# Changing a nanobody against a Streptomyces UPF0145 protein

The binder covered an acidic helix face with small hydrophobic patches, along with the N-terminal loop beside it, on the Streptomyces UPF0145 protein SAMN05444716_10488. All structures and binding outcomes here were computed, and none was measured.

Target: MDIEDFGGGPSAEAEVLVVTTDDVPGRRVARVVGEVFGLTVRSRNLGSQIGSGIKSMFGGELRGLSKTLAETRAQAVERLIEQARARGANAVLAMRYEVSTADFGTEVCAYGTAVVLVDADS

Starting nanobody: EVQLQASGGGLVQAGGSLRLSCAASGSISYILGNAWYRQSPGKERELVAKSHFSDKDYADSVKGRFTISNDAAKNTVDLQMNSLKPEDTAVYYCNALFLVQSDGALMRHDVWGQGTQVTVSS

This is the structural model for those sequences.
């Protein structure tokens, strides 16, 4: 017997398709499952100059900030996909990010409408 | 299509080190996680190490000796194996979970690499 892994395992299952559009060409919505969210919060990676403030660290670490934001977005999307899959959806439509940056850190929420898509008739 | 190509196996004396690597090719938005498995002759395939974002887990037999990692910039997943023992002799397989994007759609994609032989002589 094959070993199960990252939720996909050795057997093929339909993965959740995520789009930012209201539709997917060639498919139609058979059922609306509901709203789904994926939320990730990352603490700010501040360079340690006590008393120097925050702004100089952002200017000097744009590549590091970009990498942290990309990871935060990827994790938010994975959590969105997991919620949609657990609810029996095969797609999320109109996915959007909501991004907040505060002194404590960065919050990313990926949200959208979980649905069941089927092939459209020809 | 995403593919994983394994490398880094071979023959090493007990106490030595090897670094296994799997290079991903294809349209990858992000590496969500990775795992390494091994199979010795006459035994079942076993999980050696697993990583999902900051979460890492190791088989008891390899804790403290093996380190799993990935490099998103290079699209590689790696296993550093130190203090190797003859019991570590096996075919090693990499597995990775990707977030992939095609034509504006995101989805998860689970991929296995080819096995690579590791032989540890006494």
């Amino acid at each position: 017997m094959d070993i199960e892994d990252f939720g996909g395992g050795p057997s093929a299952e339909a993965e959740v398709l995520v789009v930012t559009t209201d539709d997917v060409p060639g498919r139609r919505v058979a059922r609306v499952v509901g709203e789904v969210f994926g939320l990730t919060v990352r603490s700010r990676n501040l360079g340690s100059q006590i008393g120097s403030g925050i702004k100089s660290m952002f200017g000097g670490e744009l590549r590091g900030l970009s990498k942290t934001l990309a990871e935060t977005r990827a994790q938010a999307v994975e959590r969105l996909i997991e919620q949609a899959r657990a609810r029996g959806a095969n797609a999320v439509l109109a996915m959007r990010y909501e991004v907040s940056t505060a002194d404590f850190g960065t919050e990313v929420c990926a949200y959208g409408t979980a649905v069941v898509l089927v092939d459209a008739d020809s | 299509e995403v593919q994983l190509q394994a490398s880094g196996g071979g023959l090493v004396q007990a106490g030595g080190s090897l670094r296994l690597s799997c290079a991903a090719s294809g349209s990858i938005s992000y590496i969500l996680g990775n795992a390494w498995y091994r199979q010795s002759p006459g035994k079942e395939r076993e999980l050696v190490a697993k990583s999902h974002f900051s979460d890492k887990d190791y088989a008891d037999s390899v804790k403290g000796r093996f380190t799993i990692s990935n490099d998103a910039a290079k699209n590689t997943v790696d296993l550093q194996m130190n203090s190797l023992k003859p019991e570590d002799t096996a075919v090693y397989y990499c597995n990775a979970l990707f977030l992939v994007q095609s034509d504006g759609a995101l989805m998860r994609h689970d991929v296995w690499g080819q096995g690579t032989q590791v032989t540890v002589s006494s």

Numbering runs sequentially along each chain, without an antibody scheme. Each mutant was built on and compared with the template, the best design up to that point.

## Histidine 52 to asparagine, phenylalanine 53 to arginine

These CDR2 changes were predicted to diminish binding sharply. His52 had touched target Phe6 and hydrogen-bonded to Glu78, while Phe53 lay against target Glu71, Ala74 and Gln75. The mutant had no reliable pose, perhaps because both rings were gone.

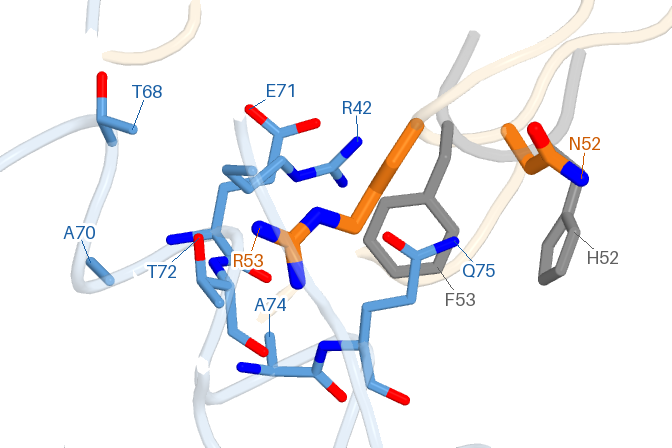
Asn52 and Arg53 overlaid on the template pose near target Glu71, Ala74 and Gln75, with old side chains gray, new ones orange and target residues blue. Only one of the repeated predictions is pictured each time, with dashes for its possible hydrogen bonds; only those that persist from model to model count as bonds in the text.

## Alanine 35 to glutamine, phenylalanine 53 to tyrosine

This mutant ranked lower. In CDR1, Gln35 kept alanine's contact with target Phe6 and added Asp5. Tyr53 hydrogen-bonded to target Glu78 and the Gln75 backbone but left Ala74, and His52 stopped packing against Glu78. The new polar contacts may not have repaid the lost packing.

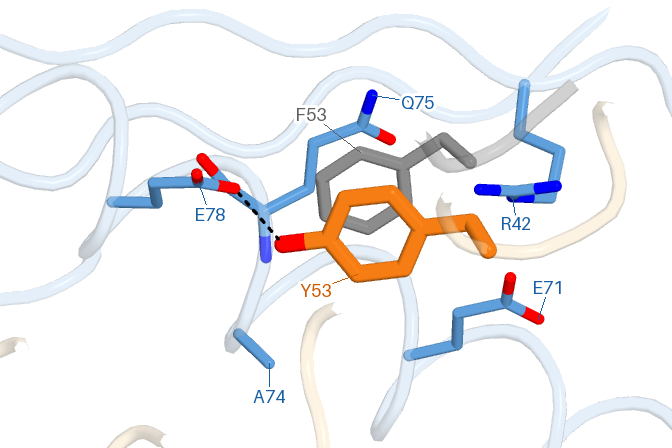
Phenylalanine 53 to tyrosine, near target Glu71, Ala74, Gln75 and Glu78.

## Serine 29 to aspartate, aspartate 110 to tyrosine

Together these were predicted to improve binding. Ser29 in CDR1 had no steady partner, whereas Asp29 formed a salt bridge with target Arg73. In CDR3, Asp110 had sat near the like-charged target Asp5, and Tyr110 instead rested on Gly9 and Pro10.

Gaining a charge pair and removing a repulsion plausibly outweighed the loss of Tyr37's hydrogen bond to target Asp5 and Arg108's bridge to target Glu78. This mutant became the template.

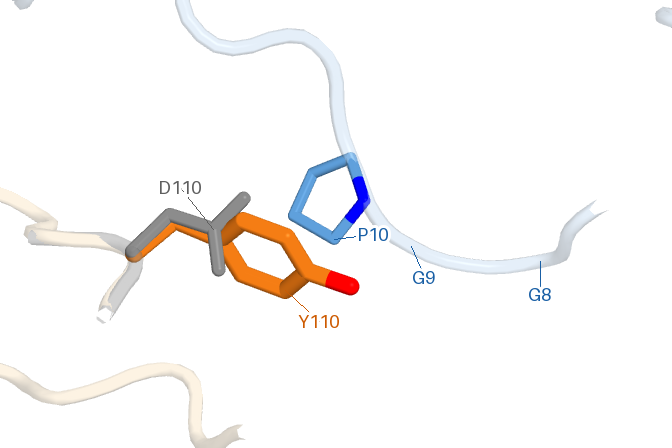
Aspartate 110 to tyrosine, beside target Gly8, Gly9 and Pro10.

## Arginine 108 to threonine, tyrosine 110 to histidine

This CDR3 pair was predicted to be harmless but no help, so the template stayed. Arg108 had touched target Ile81 and bridged to Glu82, while Thr108 only grazed Ile81 and Arg85. His110 traded target Gly9 and Pro10 for Phe6. Relieving arginine's repulsion from target Arg85 may have offset the lost bridge.

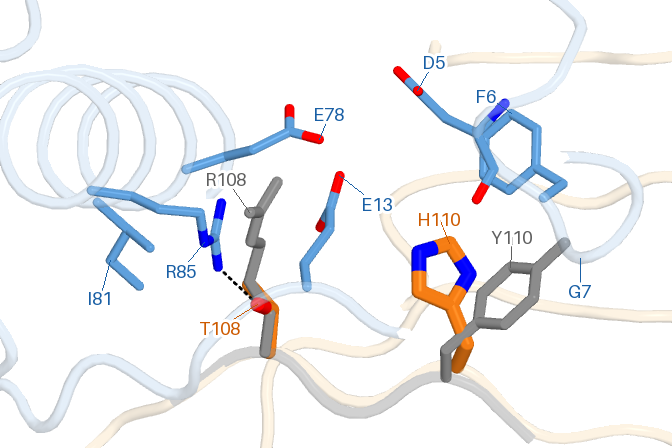
Arginine 108 to threonine and tyrosine 110 to histidine, with target Phe6, Ile81 and Arg85.

## Glycine 104 to leucine, leucine 106 to isoleucine

Predicted binding weakened greatly with these CDR3 changes. Gly104 had skimmed target Val18 and Val19, whereas Leu104 reached Pro25. Ile106 kept the backbone hydrogen bond to target Val18. Elsewhere, Asp29 lost target Arg73 and Phe53 lost target Glu71 and Ala74, suggesting that a reshaped loop had shifted the binder.

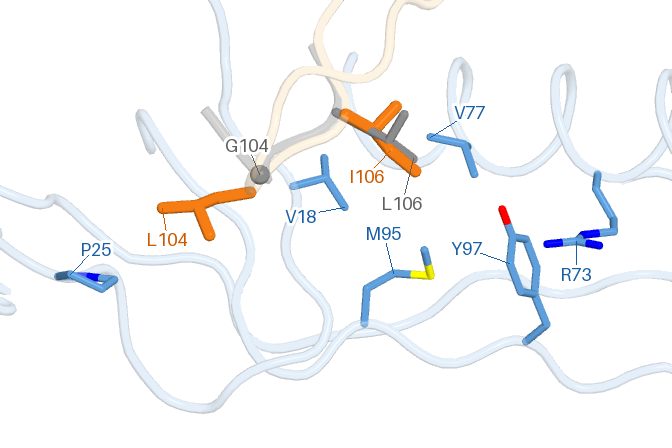
Glycine 104 to leucine and leucine 106 to isoleucine, around target Val18 and Pro25.

## Phenylalanine 53 to valine, leucine 106 to arginine

The prediction here was impaired binding. The smaller Val53 touched target Gln75 and Glu78, giving up Glu71 and Ala74. Arg106 kept the bond to target Val18, which uses only backbone atoms. Asp29's salt bridge and Tyr110's loop contacts also disappeared, which may have added to the cost.

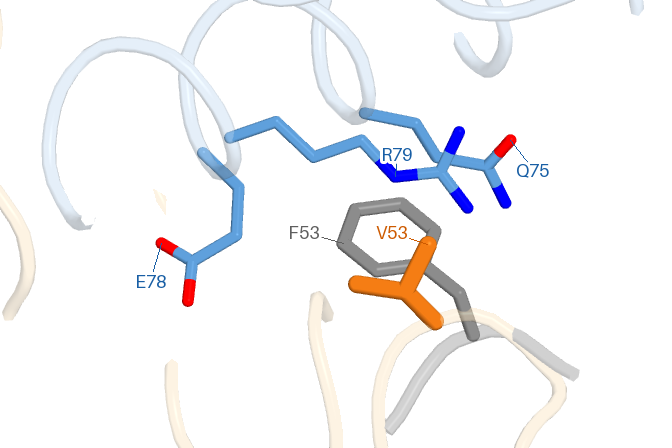
Phenylalanine 53 to valine, with the template overlaid on the new pose near target Gln75, Glu78 and Arg79.

## Tyrosine 30 to arginine, phenylalanine 53 to arginine

The double arginine mutant ranked far lower. Tyr30 in CDR1 had covered target Ala70, Glu71 and Ala74, but Arg30 retained only Ala74. Arg53 left its patch to bridge target Glu78 and Glu82, landing near the positive Arg79. Even on an acidic helix, salt bridges apparently could not replace the aromatic packing.

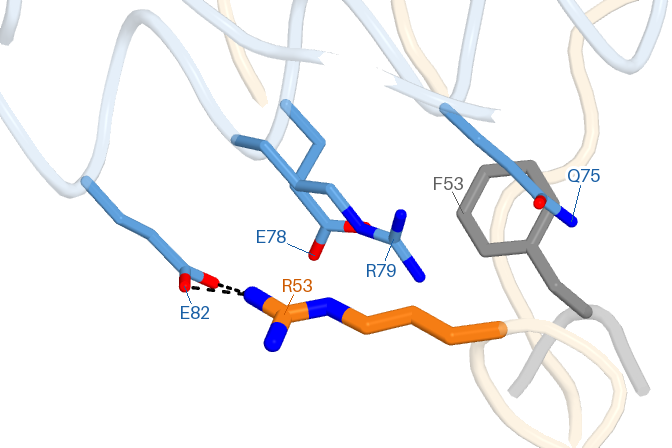
Phenylalanine 53 to arginine, with the template overlaid on the new pose near target Glu78, Arg79 and Glu82.

## Phenylalanine 53 to alanine, glycine 104 to serine

These changes were predicted to be very harmful, and no dependable pose emerged. Alanine removed the ring lying on target Glu71, Ala74 and Gln75, while serine may have restricted the CDR3 backbone near target Val18.

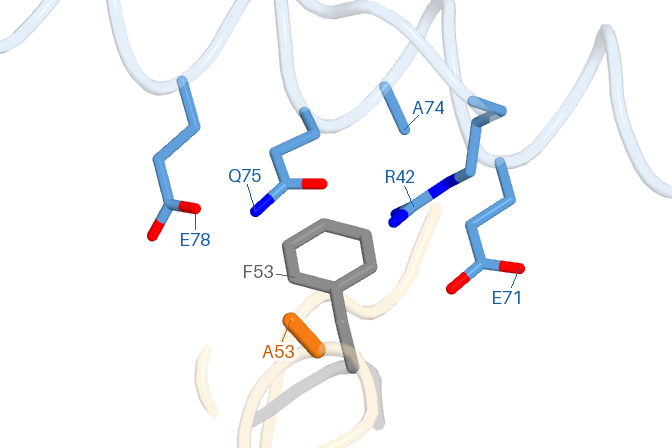
Phenylalanine 53 to alanine, overlaid on the template pose near target Glu71, Ala74 and Gln75.

## Leucine 32 to lysine, glycine 104 to leucine

This mutant ranked much lower, with its placement left uncertain. Leu32 in CDR1 had packed against target Ala74 and Glu78, where a charge may be hard to bury. Losing the flexible Gly104 beside target Val18 could equally have been responsible.

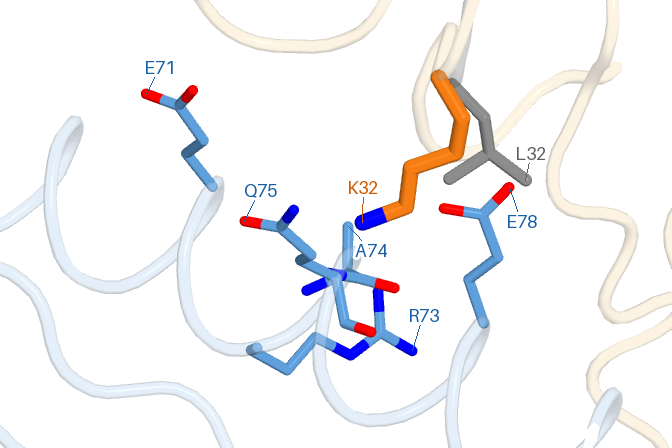
Leucine 32 to lysine, overlaid on the template pose near target Ala74 and Glu78.

## Tyrosine 30 to phenylalanine, arginine 108 to asparagine

Binding was predicted to weaken severely, and the complex could not be modelled reliably. Phe30 kept the ring that had covered target Ala70, Glu71 and Ala74, while Asn108 lacked the charge that had paired with target Glu82. Since the earlier Thr108 mutant had held its rank, these contacts did not explain so large a drop.

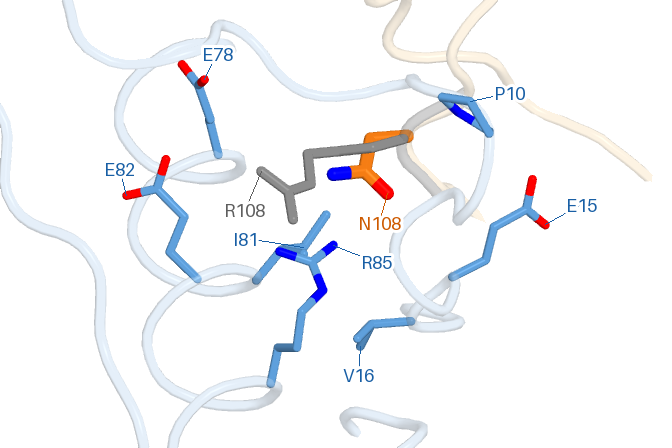
Arginine 108 to asparagine, near target Ile81, Glu82 and Arg85.

## Aspartate 29 to methionine, phenylalanine 53 to histidine

The pair was predicted to diminish binding. Neutral Met29 lost the bridge to target Arg73 and found no lasting partner. His53 hydrogen-bonded to target Glu78 but abandoned Glu71, Ala74 and Gln75. Either loss could have mattered.

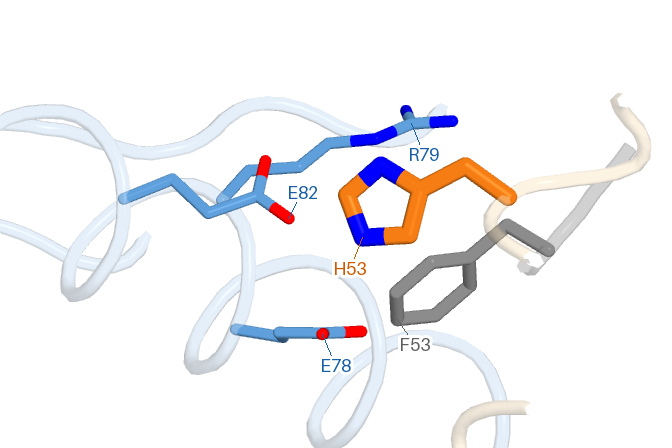
Phenylalanine 53 to histidine, with the template overlaid on the new pose near target Glu78, Arg79 and Glu82.

## Leucine 32 to arginine, phenylalanine 53 to aspartate

This combination ranked lower. Arg32 preserved leucine's packing on target Ala74 and Glu78 and added a bridge to Glu78. Asp53 hydrogen-bonded to target Gln75 but left Glu71 and Ala74 and put a negative charge near Glu78, a likely penalty. Asp29 also lost its bridge.

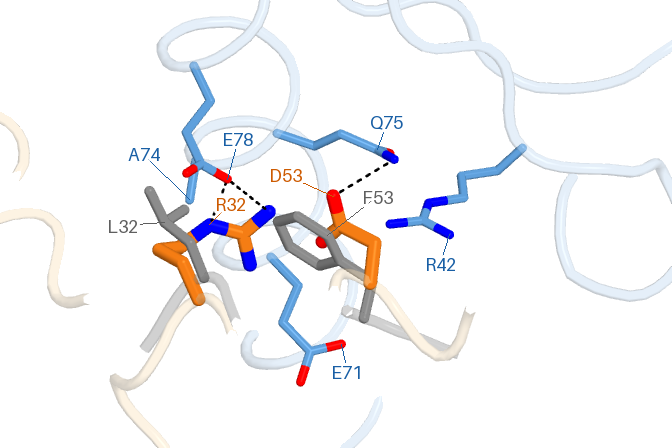
Leucine 32 to arginine and phenylalanine 53 to aspartate, near target Ala74, Gln75 and Glu78.

## Leucine 97 to lysine, methionine 107 to tyrosine

These CDR3 changes were predicted to boost binding. Leu97 had touched target Pro10, whereas Lys97 formed a salt bridge with Glu78. Tyr107 covered target Glu15 and Leu17, as methionine had. Arg108 regained its bridge to target Glu78, though Tyr110 left target Gly9 and Pro10.

Adding positive charge while sparing the rings on the helix probably helped, although the two changes were never separated. Both entered the template.

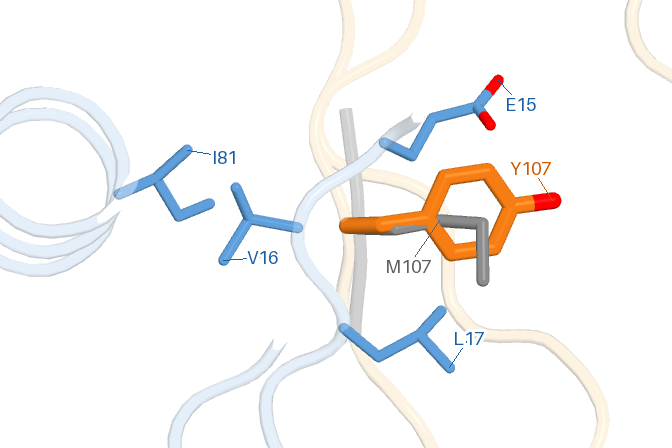
Methionine 107 to tyrosine, near target Glu15 and Leu17.

## Phenylalanine 53 to methionine, leucine 99 to aspartate

A large drop in binding was predicted, with no trustworthy pose. Leu99 in CDR3 had covered target Ala74 and Val77, a nonpolar patch likely to disfavor aspartate. Flexible methionine may also have fitted target Glu71, Ala74 and Gln75 less well than the ring.

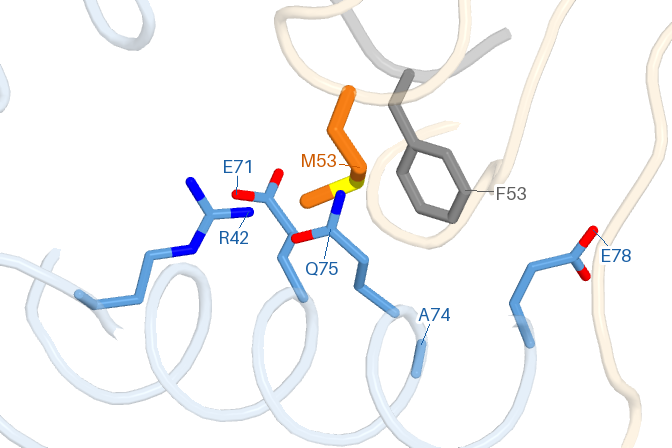
Phenylalanine 53 to methionine, near target Glu71, Ala74 and Gln75.

## Serine 54 to aspartate, tyrosine 107 to phenylalanine

The predictions marked this pair as helpful, and it became the template. Ser54 in CDR2 had no steady contact, while Asp54 bridged to target Arg42, despite the nearby negative Glu71. Phe107 retained the packing on target Glu15 and Leu17 without the hydroxyl. The new bridge was a plausible, unproven source of the gain.

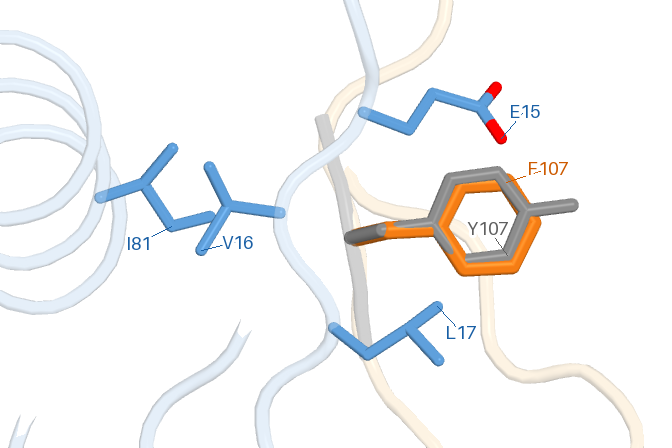
Tyrosine 107 to phenylalanine, near target Glu15 and Leu17.

## What the target wanted

The best design carried Asp29, Asp54, Lys97, Phe107 and Tyr110. It ranked far higher than the start and had a confidently predicted interface.

Final nanobody: EVQLQASGGGLVQAGGSLRLSCAASGSIDYILGNAWYRQSPGKERELVAKSHFDDKDYADSVKGRFTISNDAAKNTVDLQMNSLKPEDTAVYYCNAKFLVQSDGALFRHYVWGQGTQVTVSS

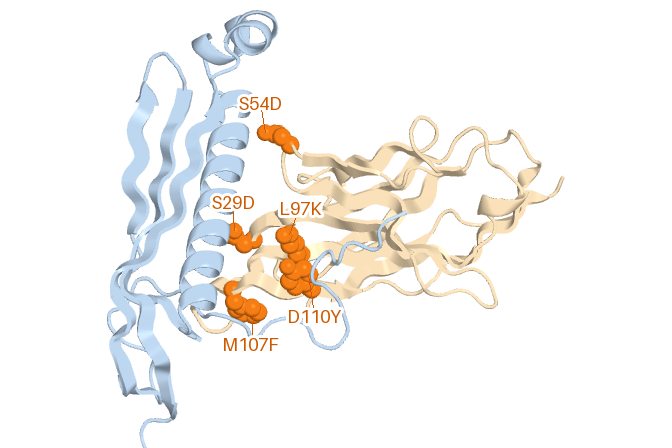
The final complex, with the target pale blue, the binder pale orange and side chains differing from the start as orange spheres.

Changes always came in pairs, so preferences at single positions remain inferences. The predictions favored a largely nonpolar core of binder Tyr30, Leu32, Phe53 and Leu99 around target Ala74. Every mutant replacing Phe53 ranked lower, and no replacement with a reliable pose kept its Ala74 contact.

Around that core, they favored matched charges: aspartates at binder 29 and 54 for target Arg73 and Arg42, and Lys97 for target Glu78. Binder Arg108 bridged target Glu13, Glu78 and Glu82, though it had seemed replaceable in an earlier template. Along the target's N-terminal stretch, they favored aromatic side chains at binder 107 and 110, with the backbone of binder 106 bonded to target Val18.

The predictions argued against replacing binder Gly104, placing aspartate at binder 53, 99 or 110, and trading core packing for extra polar contacts.